Researcher: The target is uridine kinase from Bacillaceae: MENIVLNIISKAKIDNRFILGIDGLSRSGKTTLVKKVSKDSQDKKTPFYVFHMDDHIVEHDKRYNTGYKEWFEYYHLQWDVQWDVQWLIDHFFKKLKEASELKLPFYDKESDTPIYRNIKLSSKCIILIEGVFIQRSEWKRFFDYVVFLDCPRDKRFLRESSSTQKNVEKFRNRYWKAEDYYLITEGPINQADLVIKEKERF

The starting nanobody, numbered sequentially along its chain, is: QVQLQESGGGLVQAGGSLRLSCAASGYTFSITAMGWYRQAPGKEREFVAAIDTDGYTIYADSVKGRFTISRDNAKNTVYLQMNSLKPEDTAVYYCAALVRDEFIRFYWGQGTQVTVSS

This is the structural model for those sequences.
Amino acid sequence: MENIVLNIISKAKIDNRFILGIDGLSRSGKTTLVKKVSKDSQDKKTPFYVFHMDDHIVEHDKRYNTGYKEWFEYYHLQWDVQWDVQWLIDHFFKKLKEASELKLPFYDKESDTPIYRNIKLSSKCIILIEGVFIQRSEWKRFFDYVVFLDCPRDKRFLRESSSTQKNVEKFRNRYWKAEDYYLITEGPINQADLVIKEKERF
Amino acid sequence: QVQLQESGGGLVQAGGSLRLSCAASGYTFSITAMGWYRQAPGKEREFVAAIDTDGYTIYADSVKGRFTISRDNAKNTVYLQMNSLKPEDTAVYYCAALVRDEFIRFYWGQGTQVTVSS
Repeated sequence: MENIVLNIISKAKIDNRFILGIDGLSRSGKTTLVKKVSKDSQDKKTPFYVFHMDDHIVEHDKRYNTGYKEWFEYYHLQWDVQWDVQWLIDHFFKKLKEASELKLPFYDKESDTPIYRNIKLSSKCIILIEGVFIQRSEWKRFFDYVVFLDCPRDKRFLRESSSTQKNVEKFRNRYWKAEDYYLITEGPINQADLVIKEKERF
Repeated sequence: QVQLQESGGGLVQAGGSLRLSCAASGYTFSITAMGWYRQAPGKEREFVAAIDTDGYTIYADSVKGRFTISRDNAKNTVYLQMNSLKPEDTAVYYCAALVRDEFIRFYWGQGTQVTVSS
């Protein structure tokens, strides 16, 4: 899996920046893959930067118990209280090709607040962005290449906590409903440049 | 495999109505949602409407109130009732099916032309 991504990066003609998206549903192994690719790319001819979309979510009370359905909260409200996700477009995605520095909020679980950090970007670099729902129409144009990780739902569900696994209907109404919404309305399987299927193996 | 067979496209005057049908065949028990996309000349394919196996419907903002999606579960068929048609609704309409078993698969139909004259 990581060798396929390393090959994509090695073949990229990097005159400026190369923006690679790693898409997949929750618990599909995106974060682990990106960490391995980053570590194994320490040949260091080209700087690597990694962004995890879950670092840029809003406070808990803005994405839970909002009066909207749980799947709507998960799909539309994770990164902005407004469902157009416009803040990340203006302050992150639009800046990726040109900006030498980004100022971004990082969500801190312990305080349930954003902590702003400055990130310096090289003019020639590889930028990996991983997250759920990254091929939504508002964001998809900002990627040079997108890989979708297709991991079986049963395998992904086994990676959830034991307490989550005991309440399947609540989990279905928030996460699986939002996944199906994403899959049918945005068609990420058909629009990704590559789909990698994870076989059921331990 | 899932095969999708579309019908009901054609030429209609502005303000008119048209009903599209899409019948699914093959391994249809794993279909979790069906819907419609459209593509106008020179434009990207865009989402129109979908319905899942529980009967939940989703519409693009541009068609809300004018289009209605429905499903006949016994026939594995979805319908798109298109009312108050406008010239900007002119496009090739593609049926889509989302299939989920071990892996995710997304199937397209061949498309059916809808032309709305002024």

Modeller: Every structure and binding effect here is computed by a prediction model, not measured.

Researcher: What do F103Y and I104P do in the binder's CDR3?

Modeller: The predicted effect is strongly negative. Originally, Phe103 lies against target Asp150, Pro152, Lys197 and Glu198, while Ile104 contacts target Phe148, Leu183 and Ile189 and makes a backbone hydrogen bond to Asp150. The candidate has no reliable binding arrangement, so its new contacts are unknown.

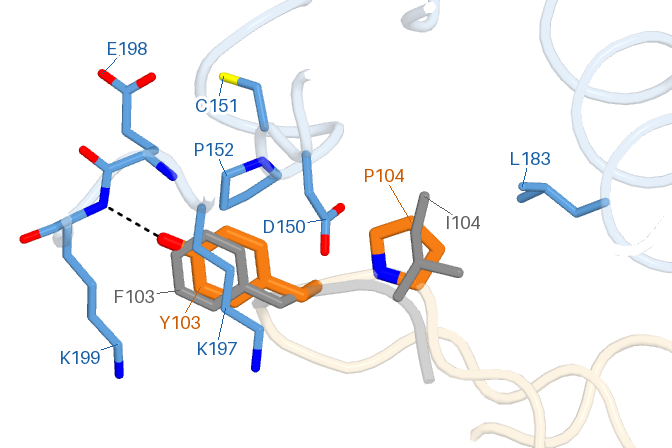
F103Y and I104P near target Asp150, Pro152, Leu183 and Lys197, with old side chains gray, new ones orange and target residues blue. These views use one predicted model apiece and draw its polar contacts as dashes; the description keeps to bonds found in a majority of the models.

Researcher: What about L98I with I104R, also in CDR3?

Modeller: That is a much poorer predicted binder, and the model cannot place it confidently. The original Leu98 touches target Leu183 and Ile184. Arginine's charge may suit Ile104's largely hydrophobic surroundings badly, but neither replacement is isolated.

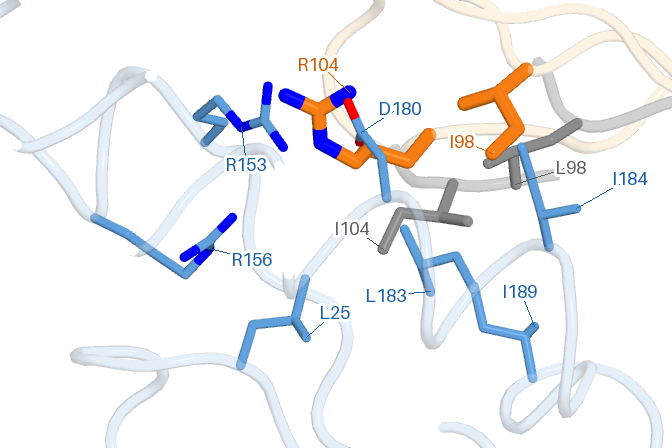
L98I and I104R beside target Asp180, Leu183, Ile184 and Ile189.

Researcher: And I104P alone?

Modeller: It is predicted to bind far worse than the starting design, again without a dependable pose. Proline restricts the backbone and lacks an amide hydrogen, so it plausibly costs this loop its hydrogen bond to target Asp150.

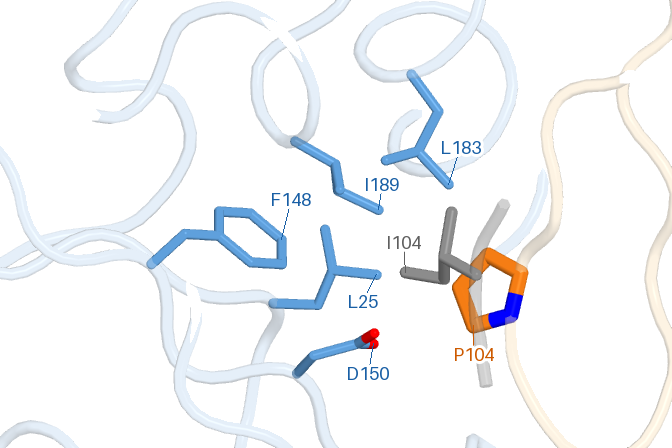
I104P among target Phe148, Asp150, Leu183 and Ile189.

Researcher: How does Y56Q in CDR2 fare with F103Q?

Modeller: The pair is less likely to bind, by the model. Binder position 56 only grazes the target with either residue. Gln103 hydrogen-bonds to target Lys197 but gives up the ring's contacts with Asp150, Pro152 and Glu198, which may outweigh the new bond.

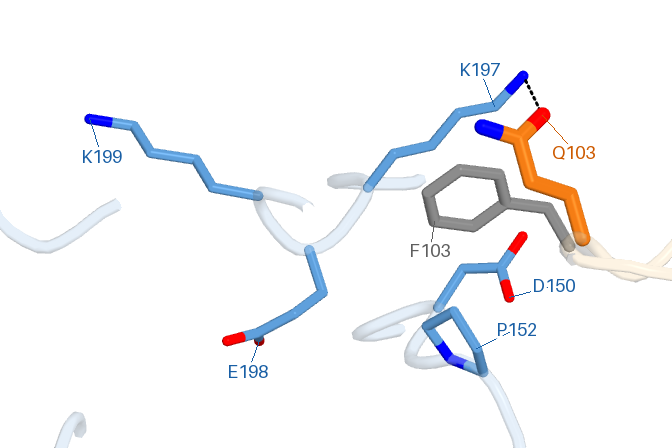
F103Q with target Asp150, Pro152, Lys197 and Glu198.

Researcher: Suppose the replacements are F103V and I104L.

Modeller: The candidate is predicted to bind much worse, with no trustworthy placement. Both residues remain hydrophobic, which suggests that shape also matters around target Asp150, Pro152 and Leu183. The starting design remains the current lead.

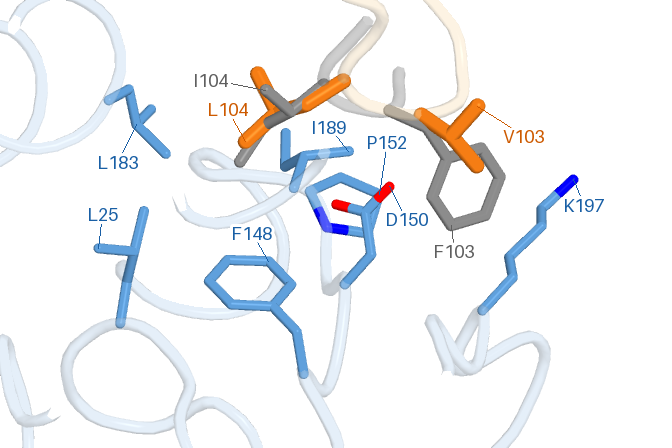
F103V and I104L near target Phe148, Asp150, Pro152 and Leu183.

Researcher: What comes of Y56D with E102P?

Modeller: The predicted effect is positive, and both enter the current lead. Where Tyr56 only brushed target Lys69, Asp56 forms a salt bridge with target Lys177. In CDR3, Pro102 keeps the contact with target Pro152 while removing a negative charge near target Glu200, and it may stiffen the loop. Either replacement could be responsible.

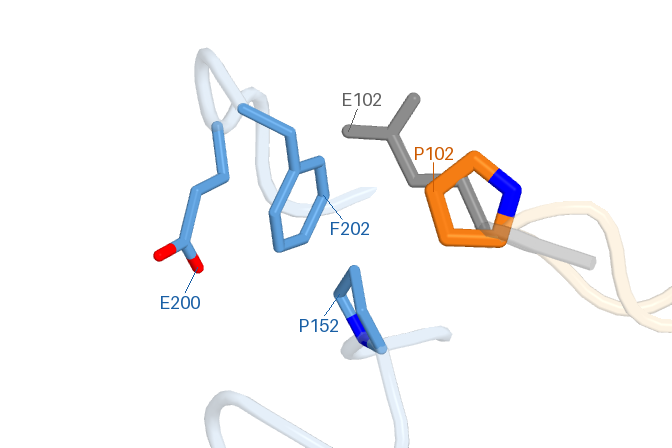
E102P beside target Pro152, Glu200 and Phe202.

Researcher: What does R100W do on that background?

Modeller: It gives a better predicted binder, which becomes the current lead. Arg100 in CDR3 had a salt bridge to target Asp180 but sat near the positive target Arg153. Trp100 hydrogen-bonds to Asp180 and rests against target Leu25, Pro152, Arg153 and Leu183, so relief of repulsion and added packing may both help. Binder Thr32 also gains a hydrogen bond to Asp180, and binder Asp56 a salt bridge to target Lys69.

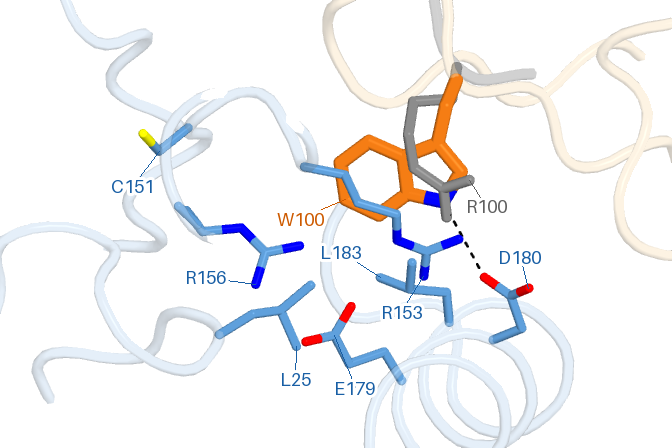
R100W among target Leu25, Arg153, Asp180 and Leu183.

Researcher: How about D54Y in CDR2 with P102V?

Modeller: By the model, that is far less likely to bind. Asp54 forms salt bridges with target Arg172 and Lys177, whereas tyrosine merely skims Arg172. Val102 also loosens proline's contact with target Pro152. Lost charge pairing is a likely contributor, though the effects cannot be separated.

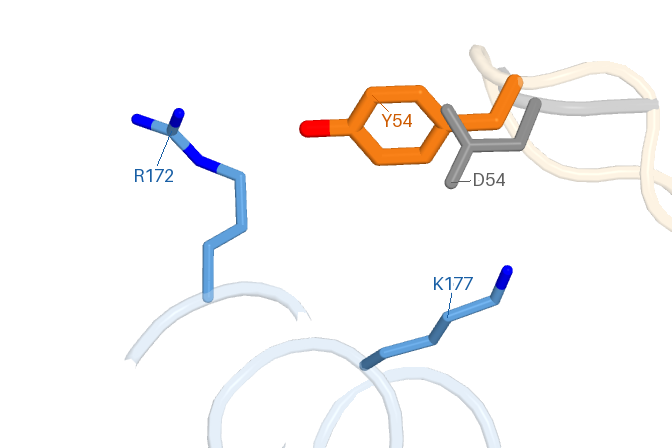
D54Y with target Arg172 and Lys177.

Researcher: What happens with I104P in the current lead?

Modeller: The predicted effect is roughly neutral, and it is not carried forward. Pro104 still touches target Asp150, Leu183 and Ile189, but loses target Phe148 and the backbone hydrogen bond. That bond therefore seems dispensable here, perhaps because the replacements adopted since the start support the interface elsewhere.

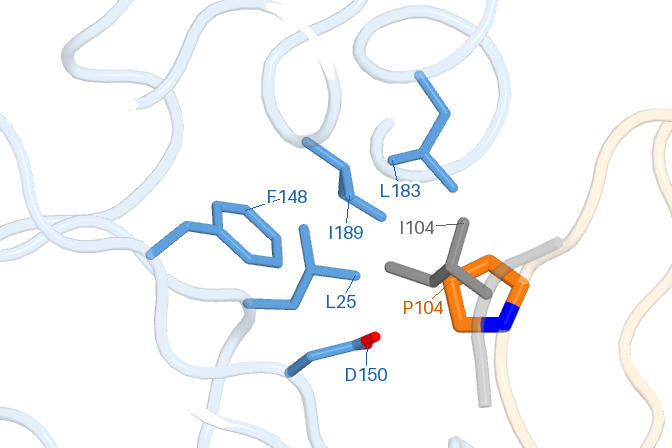
I104P near target Phe148, Asp150, Leu183 and Ile189.

Researcher: And A50Y, in CDR2?

Modeller: It is predicted to bind far worse. Ala50 touches target Ile184, while tyrosine also reaches target Asp180, Tyr181 and Thr185 and hydrogen-bonds to Tyr181's backbone. However, binder Ala33 and Phe47 lose Ile184, and binder Thr32 loses its bond to Asp180. The bulky ring may make its contacts at its neighbours' expense.

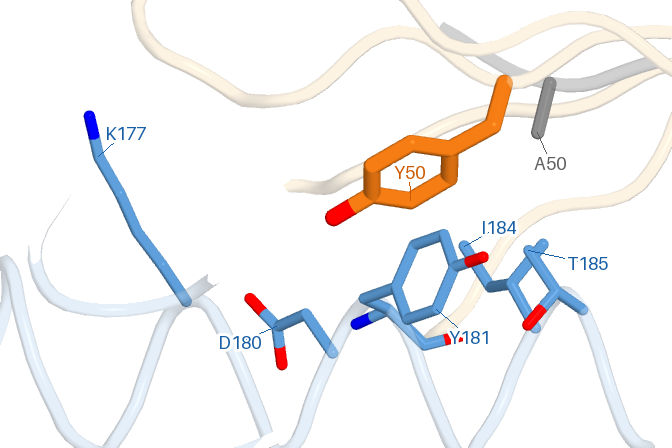
A50Y beside target Asp180, Tyr181, Ile184 and Thr185.

Researcher: What follows from D54E plus L98Y?

Modeller: A much poorer predicted binder. Glu54 keeps the salt bridge to target Lys177 but not Arg172, so length may matter alongside charge. Tyr98 retains leucine's contacts with target Asp180 and Leu183, adds Ile184 and hydrogen-bonds to Asp180, but binder Thr32 and Trp100 lose their own bonds to that aspartate.

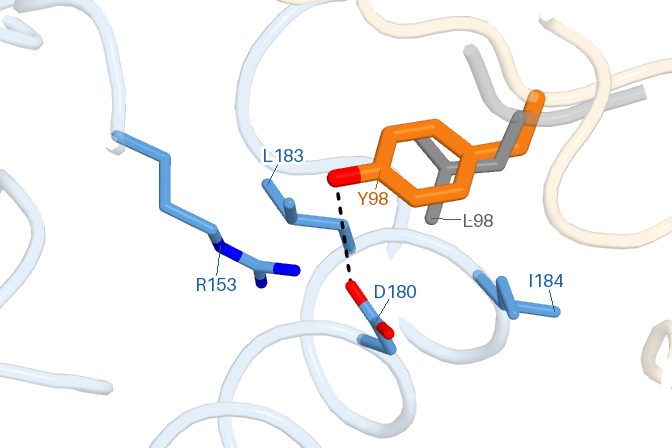
L98Y with target Arg153, Asp180, Leu183 and Ile184.

Researcher: What about W100R together with F103G?

Modeller: The predicted effect is large and negative. Arg100 returns a positive charge beside target Arg153, without tryptophan's broad packing or its bond to target Asp180. Gly103 has no side chain to cover target Pro152 and Lys197, and scarcely meets Asp150. Both changes plausibly contribute.

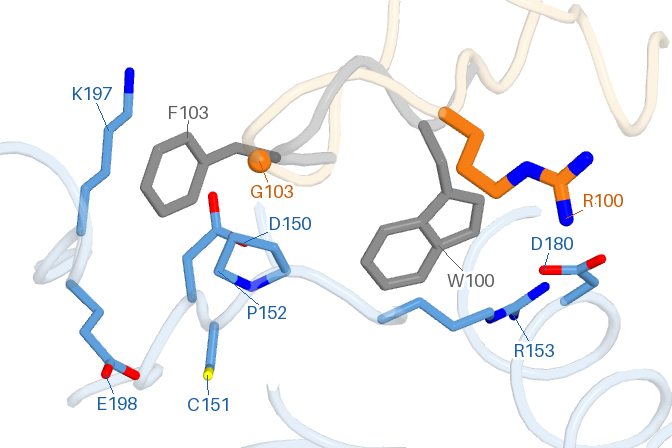
W100R and F103G near target Asp150, Pro152, Arg153 and Asp180.

Researcher: How does F103V do by itself?

Modeller: It is predicted to bind worse. Valine keeps target Asp150 and Pro152 but falls short of Lys197, and binder Trp100 loses contact with Pro152. The aromatic ring's reach seems useful here.

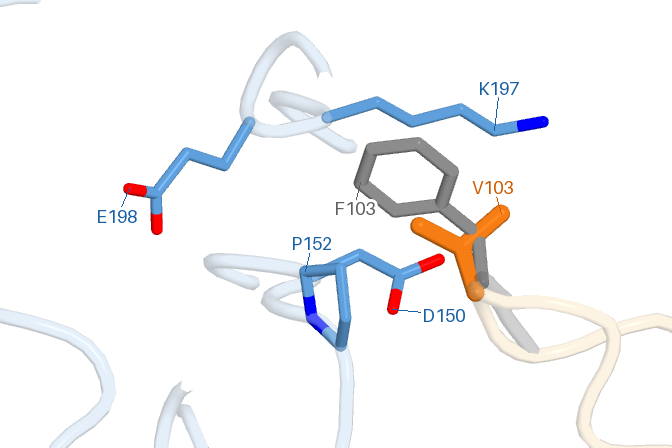
F103V beside target Asp150, Pro152, Lys197 and Glu198.

Researcher: And L98G?

Modeller: That candidate is less likely to bind, by the model. Leucine's contacts with target Asp180 and Leu183 give way to a faint touch on Ile184, and binder Thr32 loses its hydrogen bond to Asp180. Glycine probably leaves a gap and may loosen the loop.

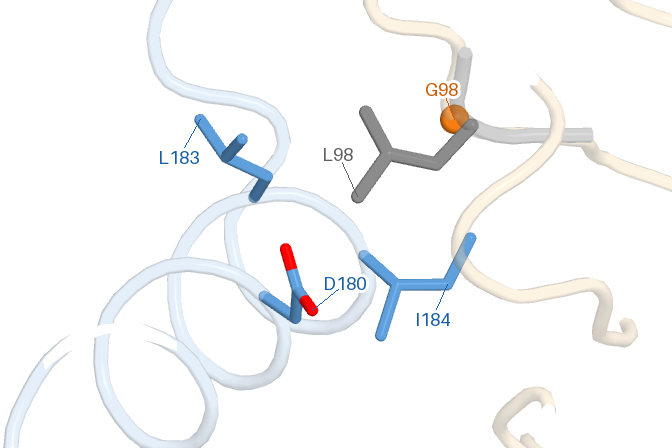
L98G with target Asp180, Leu183 and Ile184.

Researcher: What if L98Y comes with I104V?

Modeller: The pair makes a far poorer predicted binder. Val104 preserves the backbone bond to target Asp150 but no longer reaches Phe148. Tyr98 exchanges target Asp180 for Ile184, and binder Thr32 and Trp100 lose their bonds to Asp180. Both Tyr98 candidates lose those bonds, which casts suspicion on the tyrosine without isolating it.

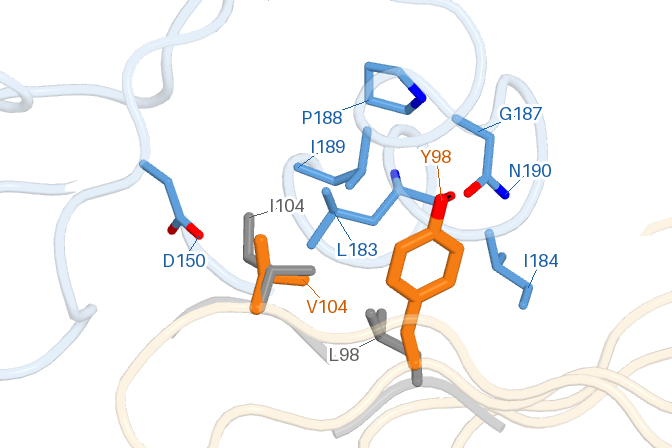
L98Y and I104V among target Asp150, Leu183, Ile184 and Ile189.

Researcher: How do I58A in CDR2 and W100H compare?

Modeller: They are predicted to bind better, and both join the current lead. Ala58 keeps target Tyr181 but releases Thr185. His100 covers less surface than tryptophan, yet hydrogen-bonds to target Arg153 as well as Asp180. A compact polar ring may suit that charged pair, although the gain cannot be assigned to histidine alone.

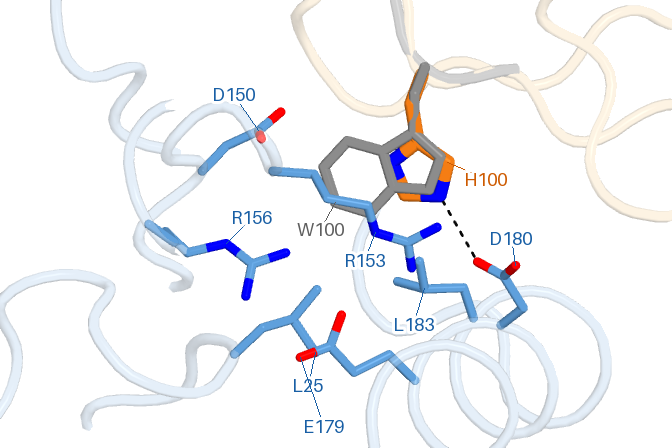
W100H near target Leu25, Arg153, Asp180 and Leu183.

Researcher: What do F103Y and I104P do on this background?

Modeller: Predicted binding is about unchanged, so the current lead stays. Tyr103 keeps phenylalanine's contacts, adds target Glu200 and hydrogen-bonds to the backbone of target Glu198. Pro104 loses target Phe148 and the bond to Asp150. The same pair is strongly negative in the starting design, so its effect depends on the surrounding sequence.

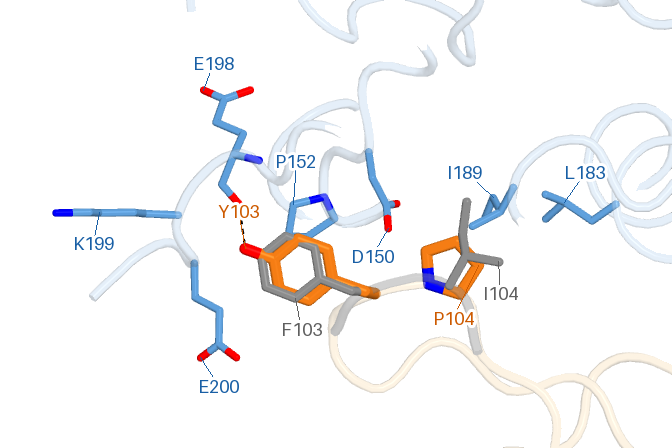
F103Y and I104P with target Asp150, Leu183, Glu198 and Glu200.

Researcher: Which design comes out best overall?

Modeller: The one carrying Y56D, I58A, R100H and E102P, which has a confidently modelled interface and is predicted to bind far better than the start: QVQLQESGGGLVQAGGSLRLSCAASGYTFSITAMGWYRQAPGKEREFVAAIDTDGDTAYADSVKGRFTISRDNAKNTVYLQMNSLKPEDTAVYYCAALVHDPFIRFYWGQGTQVTVSS

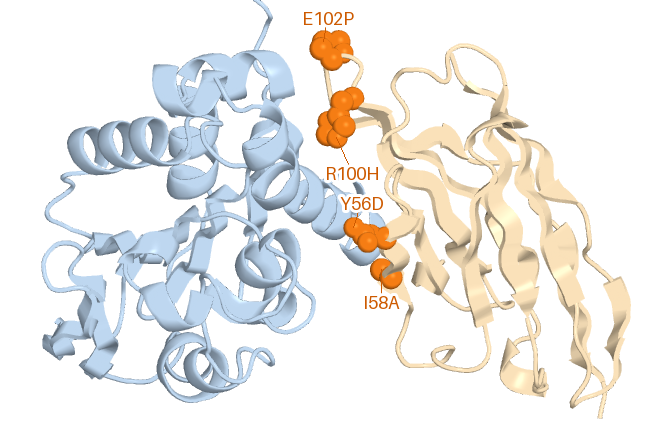
The whole final complex, with the target pale blue, the binder pale orange and side chains that differ from the start as orange spheres.

Researcher: What does this target want from a binder?

Modeller: The predictions favor aspartates at binder positions 52, 54 and 56, facing the positive patch of target Lys69, Arg172 and Lys177. At binder position 100, they favor a neutral ring, histidine or tryptophan, that hydrogen-bonds to target Asp180 alongside binder Thr32. Around target Leu183 and Ile184, they prefer a small residue at binder position 50 and leucine at 98.

Further along CDR3, they favor proline at 102 against target Pro152, an aromatic residue at 103 reaching target Lys197, and isoleucine at 104 against target Phe148, Leu183 and Ile189. Proline at 104 is tolerated only in the improved backgrounds.

They argue against tyrosine at binder position 50, glycine at 98 and smaller residues at 103. Less directly, they discourage tyrosine at 98, replacing Asp54, and placing like charges beside target Arg153 or Glu200.